# Nanobody variants against ribosomal protein bS20

The target is the bacterial small ribosomal subunit protein bS20.

Target sequence: MANHKNALKKIRQDKKRNERNKSVRTRYRNLIKAVRVAVDGGDSAQAKEALKAAAPYLQRAASKGVIHANKAARHISRLTKQVEAMEG

Starting nanobody, numbered sequentially rather than by an antibody scheme: EVQLVESGGGVVQPGGSLRLSCAASGFTFSTYIMSWVRQAPGKGPEWVSSITRSGTFTLYADSVKGRFTISRDNSKNTLYLQMNSLRPEDTALYYCAKESRDGDYFEYSSQGTLVTVSS

The two are predicted to dock like this:
Amino acid sequence: MANHKNALKKIRQDKKRNERNKSVRTRYRNLIKAVRVAVDGGDSAQAKEALKAAAPYLQRAASKGVIHANKAARHISRLTKQVEAMEG
Amino acid sequence: EVQLVESGGGVVQPGGSLRLSCAASGFTFSTYIMSWVRQAPGKGPEWVSSITRSGTFTLYADSVKGRFTISRDNSKNTLYLQMNSLRPEDTALYYCAKESRDGDYFEYSSQGTLVTVSS
């Protein structure tokens, strides 16, 4: 038999988690965009700086369960290849 | 056949150091981006570090930045991870990973090397 107080606590916790996850998704998408913009603009130094910020954030997003670890790995690998291609 | 063989794991006290090695064979090592990935008991895989083909650009997870150093020796087909200031939360099975089209770190799976940090 469910306790009314416990049900209300669960609803508040779910709302807080969902708002956090939206914030994390927005942030990592913006970090990926910053890498892509720098790559498209040909600015190798900026692309490297943007990737140094994006890669650890993608790993943190995966650790929080916001994205799957395989998706984080794919983003890191693809972005690293794009940045390295500017060197040569 | 592609082979990746990790070594250098062991049991160390907090604050200790270990150097992991990954011997590669069966492919042209120098033409691939390489990574370290770890998996703690009961957790999913966690990207740790990556290094470009030439070794001139490196990336680290925030949890290891400043403590771990990835390097490679293309003449020896070997990838390294120097781990300093080890903490209990670094306890995991560590894998080296060859670059793949889809970012699948386990495409050429191996047993990894176990690092246990405990007093």

Nothing here is measured in a lab: the structures and the effect of every mutation are computed predictions.

## The binding loops and neighbouring strands

The first step is R53H, and with it the predicted complex seems more loosely bound. In the starting design, our baseline, R53 in the binder's CDR2 loop rests against target E84, forming a salt bridge and a backbone hydrogen bond with it. Histidine is shorter and mostly uncharged, so it probably cannot replace that charge pairing. The variant has no reliable pose, and R53 stays.

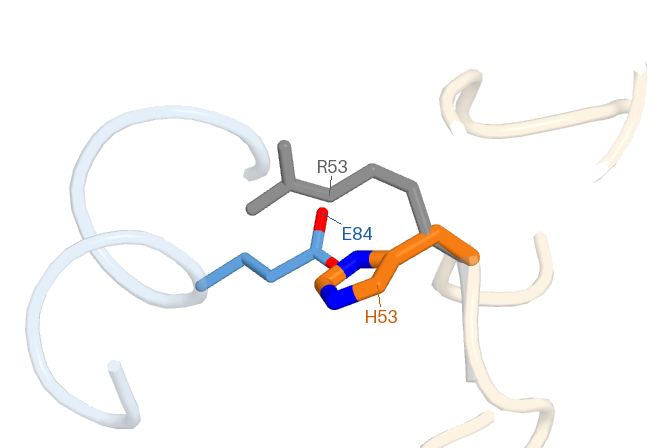
R53H beside target E84, with the old side chain in gray, the new one in orange and the target residue in blue. The close-ups each come from a single predicted structure, whose polar contacts are dashed; only those that persist from model to model count as bonds in the text.

The R101N variant looks like neither a better nor a worse predicted binder than the baseline. Binder R101, in CDR3, only grazes target K81, and the asparagine finds no consistent partner, so there appears to be little to lose. A salt bridge forms between binder D104 and target R78, but it brings no net gain and the mutation is not kept.

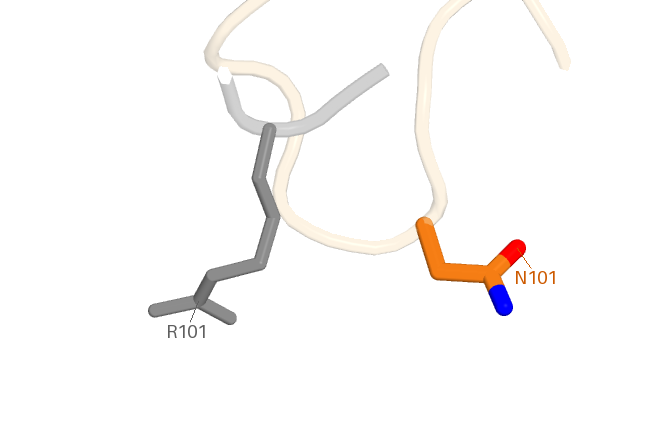
R101N on the binder, with no target residue near enough to be drawn.

With S50D, predicted binding goes down sharply. Binder S50 lies at the base of CDR2, just brushing target I76. The aspartate variant cannot be placed with confidence, but a likely problem is that a charge next to a hydrophobic side chain gives up water and gets nothing back.

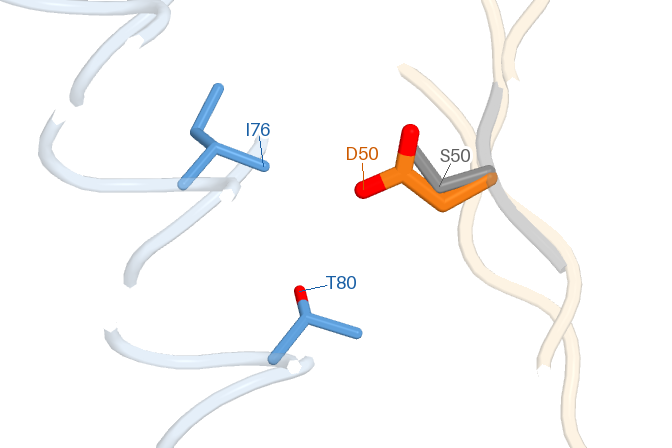
S50D with target I76 and T80.

Think of L59Y as a large downgrade to expected binding. Binder L59, on the strand after CDR2, nestles against target L51, K52 and T80. Leucine suits the nonpolar parts of those side chains, and a longer, rigid tyrosine may simply not fit. No dependable pose emerges to confirm this.

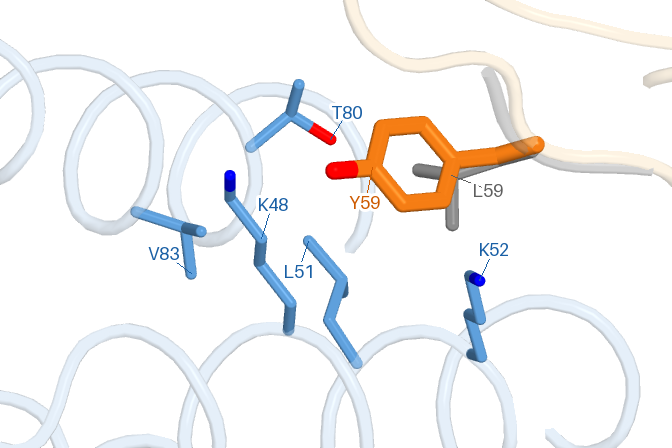
L59Y among target K48, L51, K52, T80 and V83.

The sequence containing F57Y is predicted to bind the target far more loosely. The ring of binder F57, in CDR2, lies against target K48 and K52, whose long carbon chains can offer a greasy surface despite their charged tips. Tyrosine adds only a hydroxyl, yet the pose becomes uncertain. The contacts do not explain so large a drop.

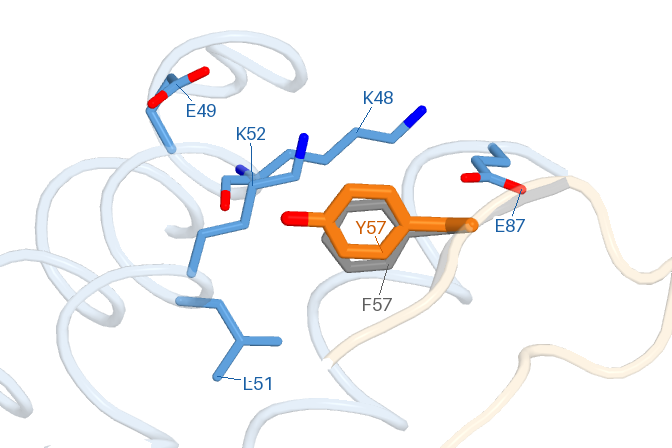
F57Y with target K48, E49, L51, K52 and E87.

For L59Q, modelled engagement of the target is greatly reduced relative to the baseline. The binder leucine's packing on target L51, K52 and T80 gives way to an unsettled pose. Glutamine is close to leucine in size but polar, so together with L59Y this suggests that the site needs both moderate size and hydrophobic character.

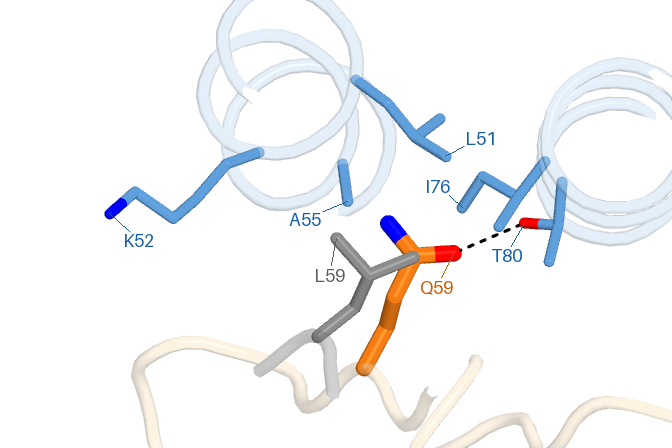
L59Q with target L51, K52, A55, I76 and T80.

With T58E, the computed complex seems just as tightly bound. Binder position 58 only skims target K52 as either residue. Side chains alternate direction along a strand, so this one probably points away while its neighbours face the target. Binder F57 picks up a contact with target L51 to no evident benefit, and the starting design remains the baseline.

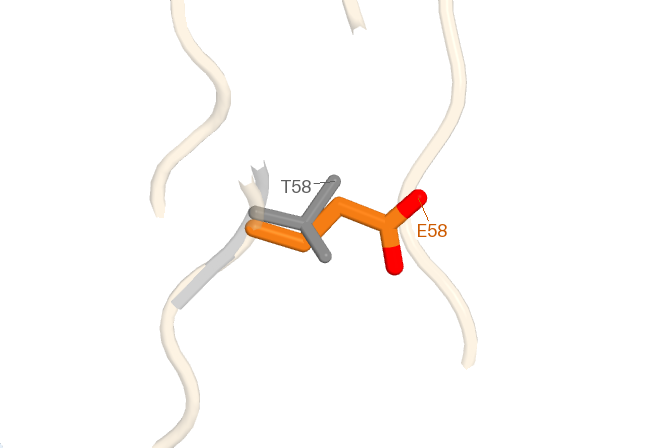
T58E on the binder, with no target residue close enough to show.

## Around target S77 and K81, and the K48/K52 patch

The E99Q variant looks like a better binder than the baseline in the prediction. Binder E99, at the start of CDR3, forms a salt bridge with target K81, whereas Q99 hydrogen bonds to both the side chain and the backbone of target S77. An amide can donate as well as accept hydrogen bonds, which plausibly suits this spot better than a carboxylate does.

Binder D104 also gains a salt bridge with target R78, although the same bridge comes with no improvement in R101N. E99Q is carried forward as the new baseline.

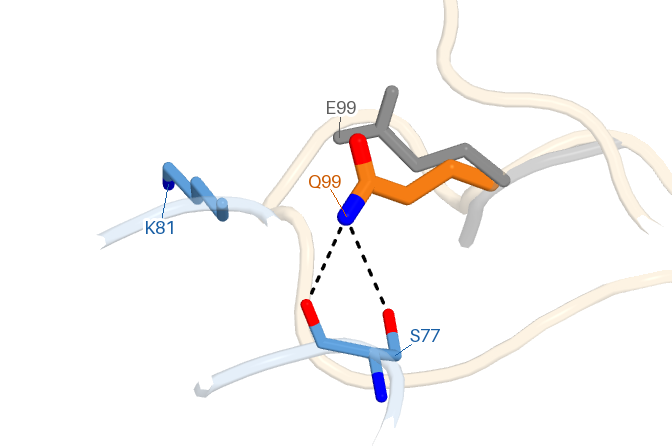
E99Q with target S77 and K81.

When F57Y is made on this new baseline, predicted binding again goes down steeply. Binder F57 still leans on target K48 and K52, and the tyrosine variant still lacks a trustworthy pose. Seeing this in two backgrounds suggests that the hydroxyl itself is poorly accommodated, perhaps for lack of room or of a hydrogen bond partner.

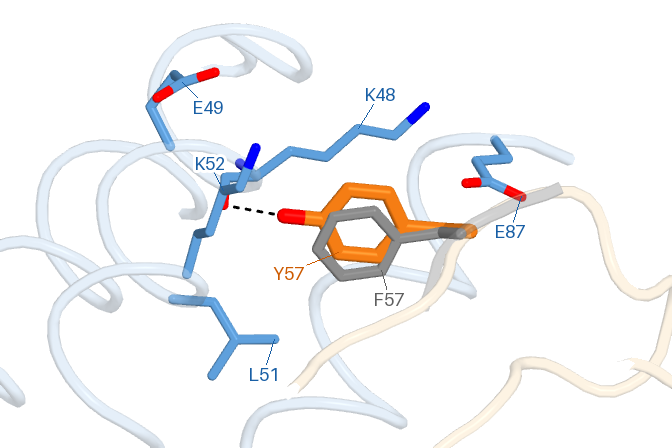
F57Y in the Q99 background, with target K48, E49, L51, K52 and E87.

F106M counts as a major downgrade to modelled binding. Binder F106, near the end of CDR3, presses against target S77, the residue that binder Q99 now engages. With methionine, no clear binding arrangement is found. It is hydrophobic too, but a flexible chain may not replace a flat ring that both meets the helix and perhaps supports the loop.

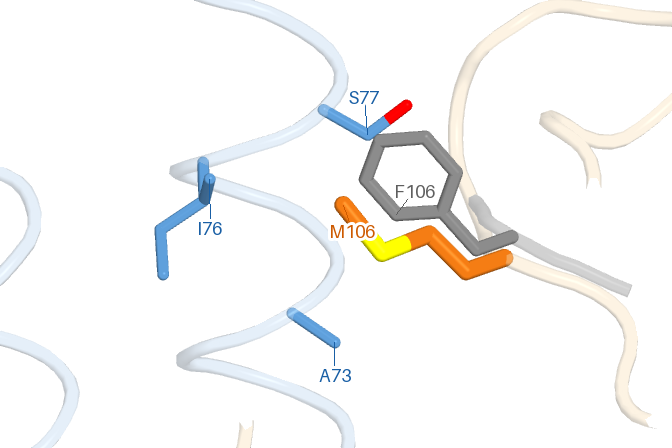
F106M with target A73, I76 and S77.

The sequence carrying I33Q is expected to bind much more loosely. Binder I33, at the end of CDR1, sits against target T80, K81 and E84, on adjacent turns of a helix. Those residues are polar, but isoleucine probably uses their carbon-rich portions. Glutamine would put an amide into that packing, and its pose is unresolved.

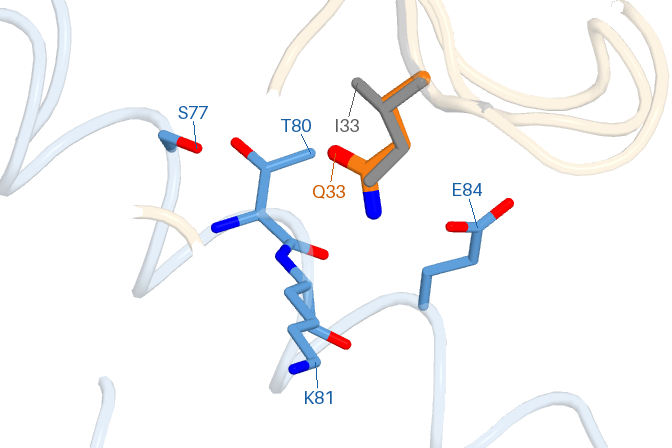
I33Q with target S77, T80, K81 and E84.

The effect of I33Y on predicted engagement is also a large reduction. The binder isoleucine's contacts with target T80, K81 and E84 are again replaced by no convincing pose. Tyrosine has plenty of nonpolar surface, so the two mutations together point to a need for a compact, aliphatic shape.

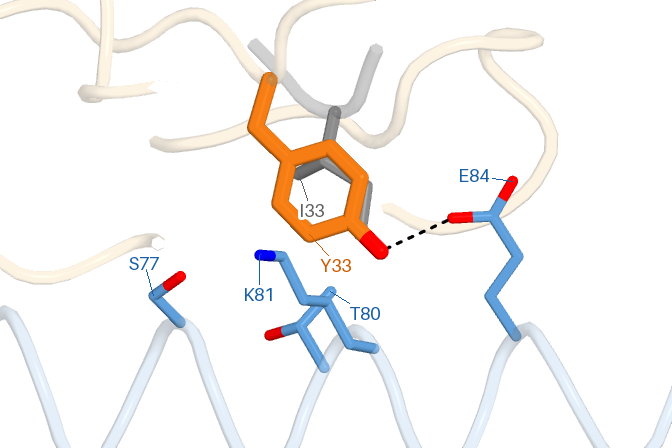
I33Y with target S77, T80, K81 and E84.

With F57D, the modelled complex seems far more loosely bound. An acid on the binder facing target K48 and K52 sounds attractive, but the variant has no well-defined pose. Phenylalanine apparently contributes by covering the lysines' carbon chains, which a short, charged aspartate cannot do.

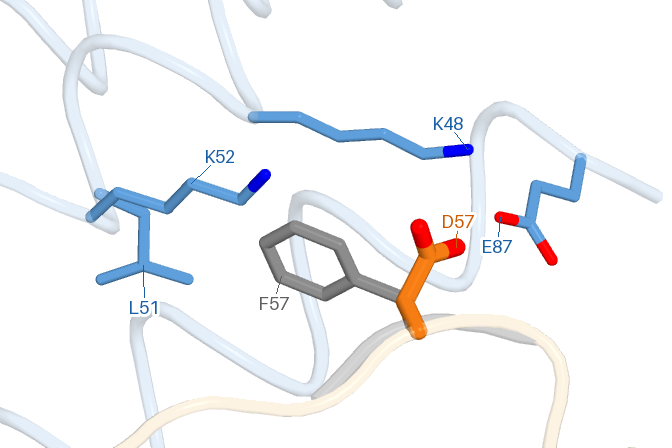
F57D with target K48, L51, K52 and E87.

## The CDR3 tip and CDR2

The D102S variant looks like a better predicted binder than the baseline. Binder position 102, in CDR3, makes a backbone hydrogen bond to target K81 both before and after, so the contacts do not account for the gain. Serine might favor the loop's bound shape or ease repulsion with binder D104. D102S joins E99Q in the baseline.

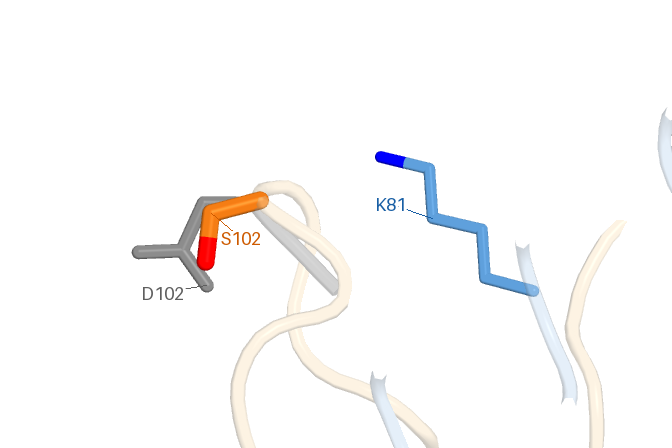
D102S with target K81.

What happens to computed binding with T52K is that it falls a long way. Binder T52, in CDR2, is tucked against target E84. A lysine could in principle pair with that glutamate, but no reliable pose results. It may be too long for the space, and it also puts a positive charge right next to binder R53.

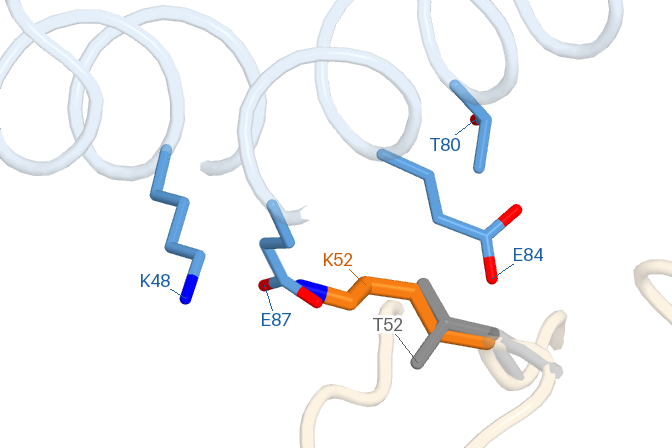
T52K with target K48, T80, E84 and E87.

Think of Y105G as an upgrade to predicted binding. Binder Y105, in CDR3, makes only glancing contact with target R74 and S77, while G105 forms a backbone hydrogen bond to S77. Removing the ring and freeing the backbone probably lets the loop settle closer to the helix.

The neighbours adjust too: binder D104 shifts its packing from target R78 to R74, and binder S102 loses its backbone hydrogen bond to target K81. Y105G is added to the baseline.

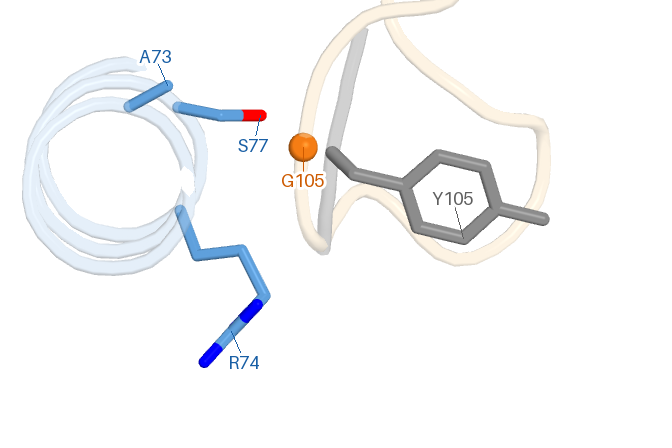
Y105G with target A73, R74 and S77.

The sequence containing F57L is predicted to bind with about the same tightness. The binder's new leucine keeps the contact with target K48 but not K52. Elsewhere, binder L59 and D104 gain packing on target T80 and R78 respectively, while binder D62 loses it on target P56. Set beside tyrosine and aspartate, this suggests that a fully nonpolar side chain matters more here than an aromatic one. The baseline keeps F57.

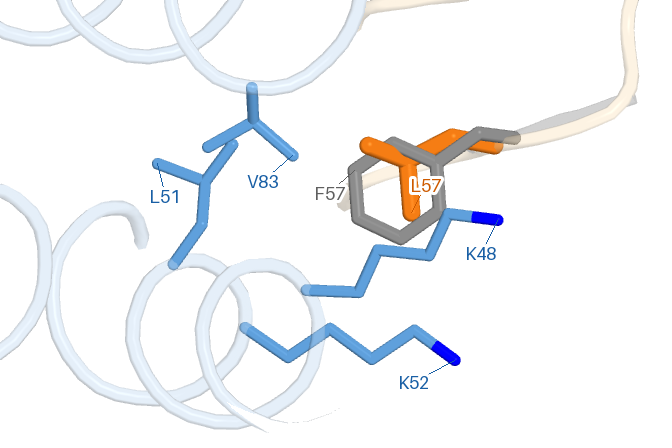
F57L with target K48, L51, K52 and V83.

With R53D, expected engagement of the target is greatly reduced. The binder arginine's packing, salt bridge and backbone hydrogen bond with target E84 are gone. The nanobody adopts a different pose, in which D53 hydrogen bonds to target S77 and pairs with target K81. Repulsion from E84 plausibly drives the move, and the new contacts do not compensate. This fits the milder loss with histidine, which largely removes the charge without reversing it.

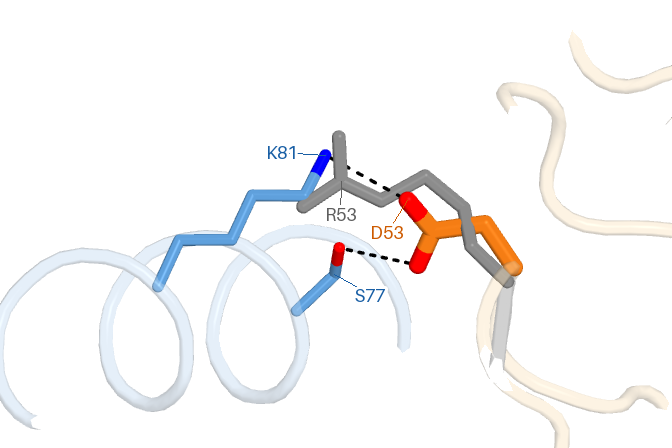
R53D with target S77 and K81.

## The interface as a whole

The top-ranked design combines E99Q, D102S and Y105G, all in CDR3, and its predicted binding is far better than that of the starting nanobody.

Its sequence is: EVQLVESGGGVVQPGGSLRLSCAASGFTFSTYIMSWVRQAPGKGPEWVSSITRSGTFTLYADSVKGRFTISRDNSKNTLYLQMNSLRPEDTALYYCAKQSRSGDGFEYSSQGTLVTVSS

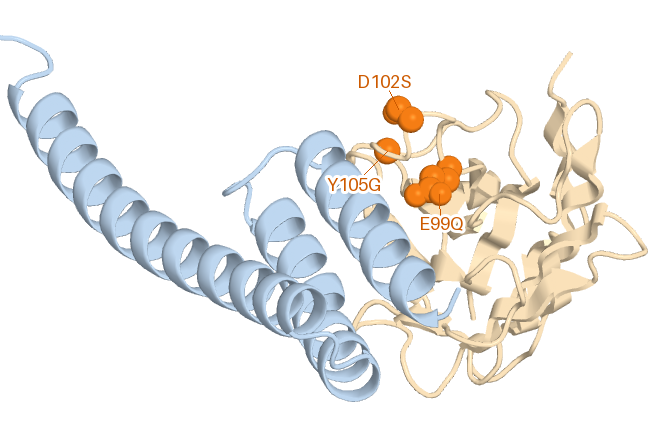
The whole final complex, with the target in pale blue, the binder in pale orange and the side chains that differ from the start as orange spheres.

In this confidently modelled complex, the nanobody spans two helical stretches of the target. On the stretch from target K48 to Q59, the predictions favor nonpolar packing. Binder position 57 takes phenylalanine or leucine, but not tyrosine or aspartate. Binder L59, against target L51, K52 and A55, does far better than a bulkier or more polar replacement. The binder's framework adds W47 against target A55, Q59 and I76, with E46 on target Q59 and D62 on target P56, though no step tests those three.

On the stretch from target R74 to E84, the predictions favor compact I33 and T52 on the binder, along with the long, positive R53 to pair with target E84. Target S77 is the hub for CDR3. It hydrogen bonds with the neutral amide of binder Q99 and the backbones of G103 and G105, and it supports the ring of binder F106. Small residues are preferred at binder positions 102 and 105, with D104 between them forming a salt bridge to target R78. Binder positions 58 and 101 each tolerate the one mutation tried.

The predictions argue against adding polarity or bulk at binder positions 33, 57 and 59, placing an acid at 50 or 53, or trading the ring at 106 for a flexible chain. They also caution against adding a charge just because the opposite one is nearby, as in F57D and T52K. This highly charged target appears to favor close nonpolar packing, a few well-placed salt bridges and neutral hydrogen bonds around its S77.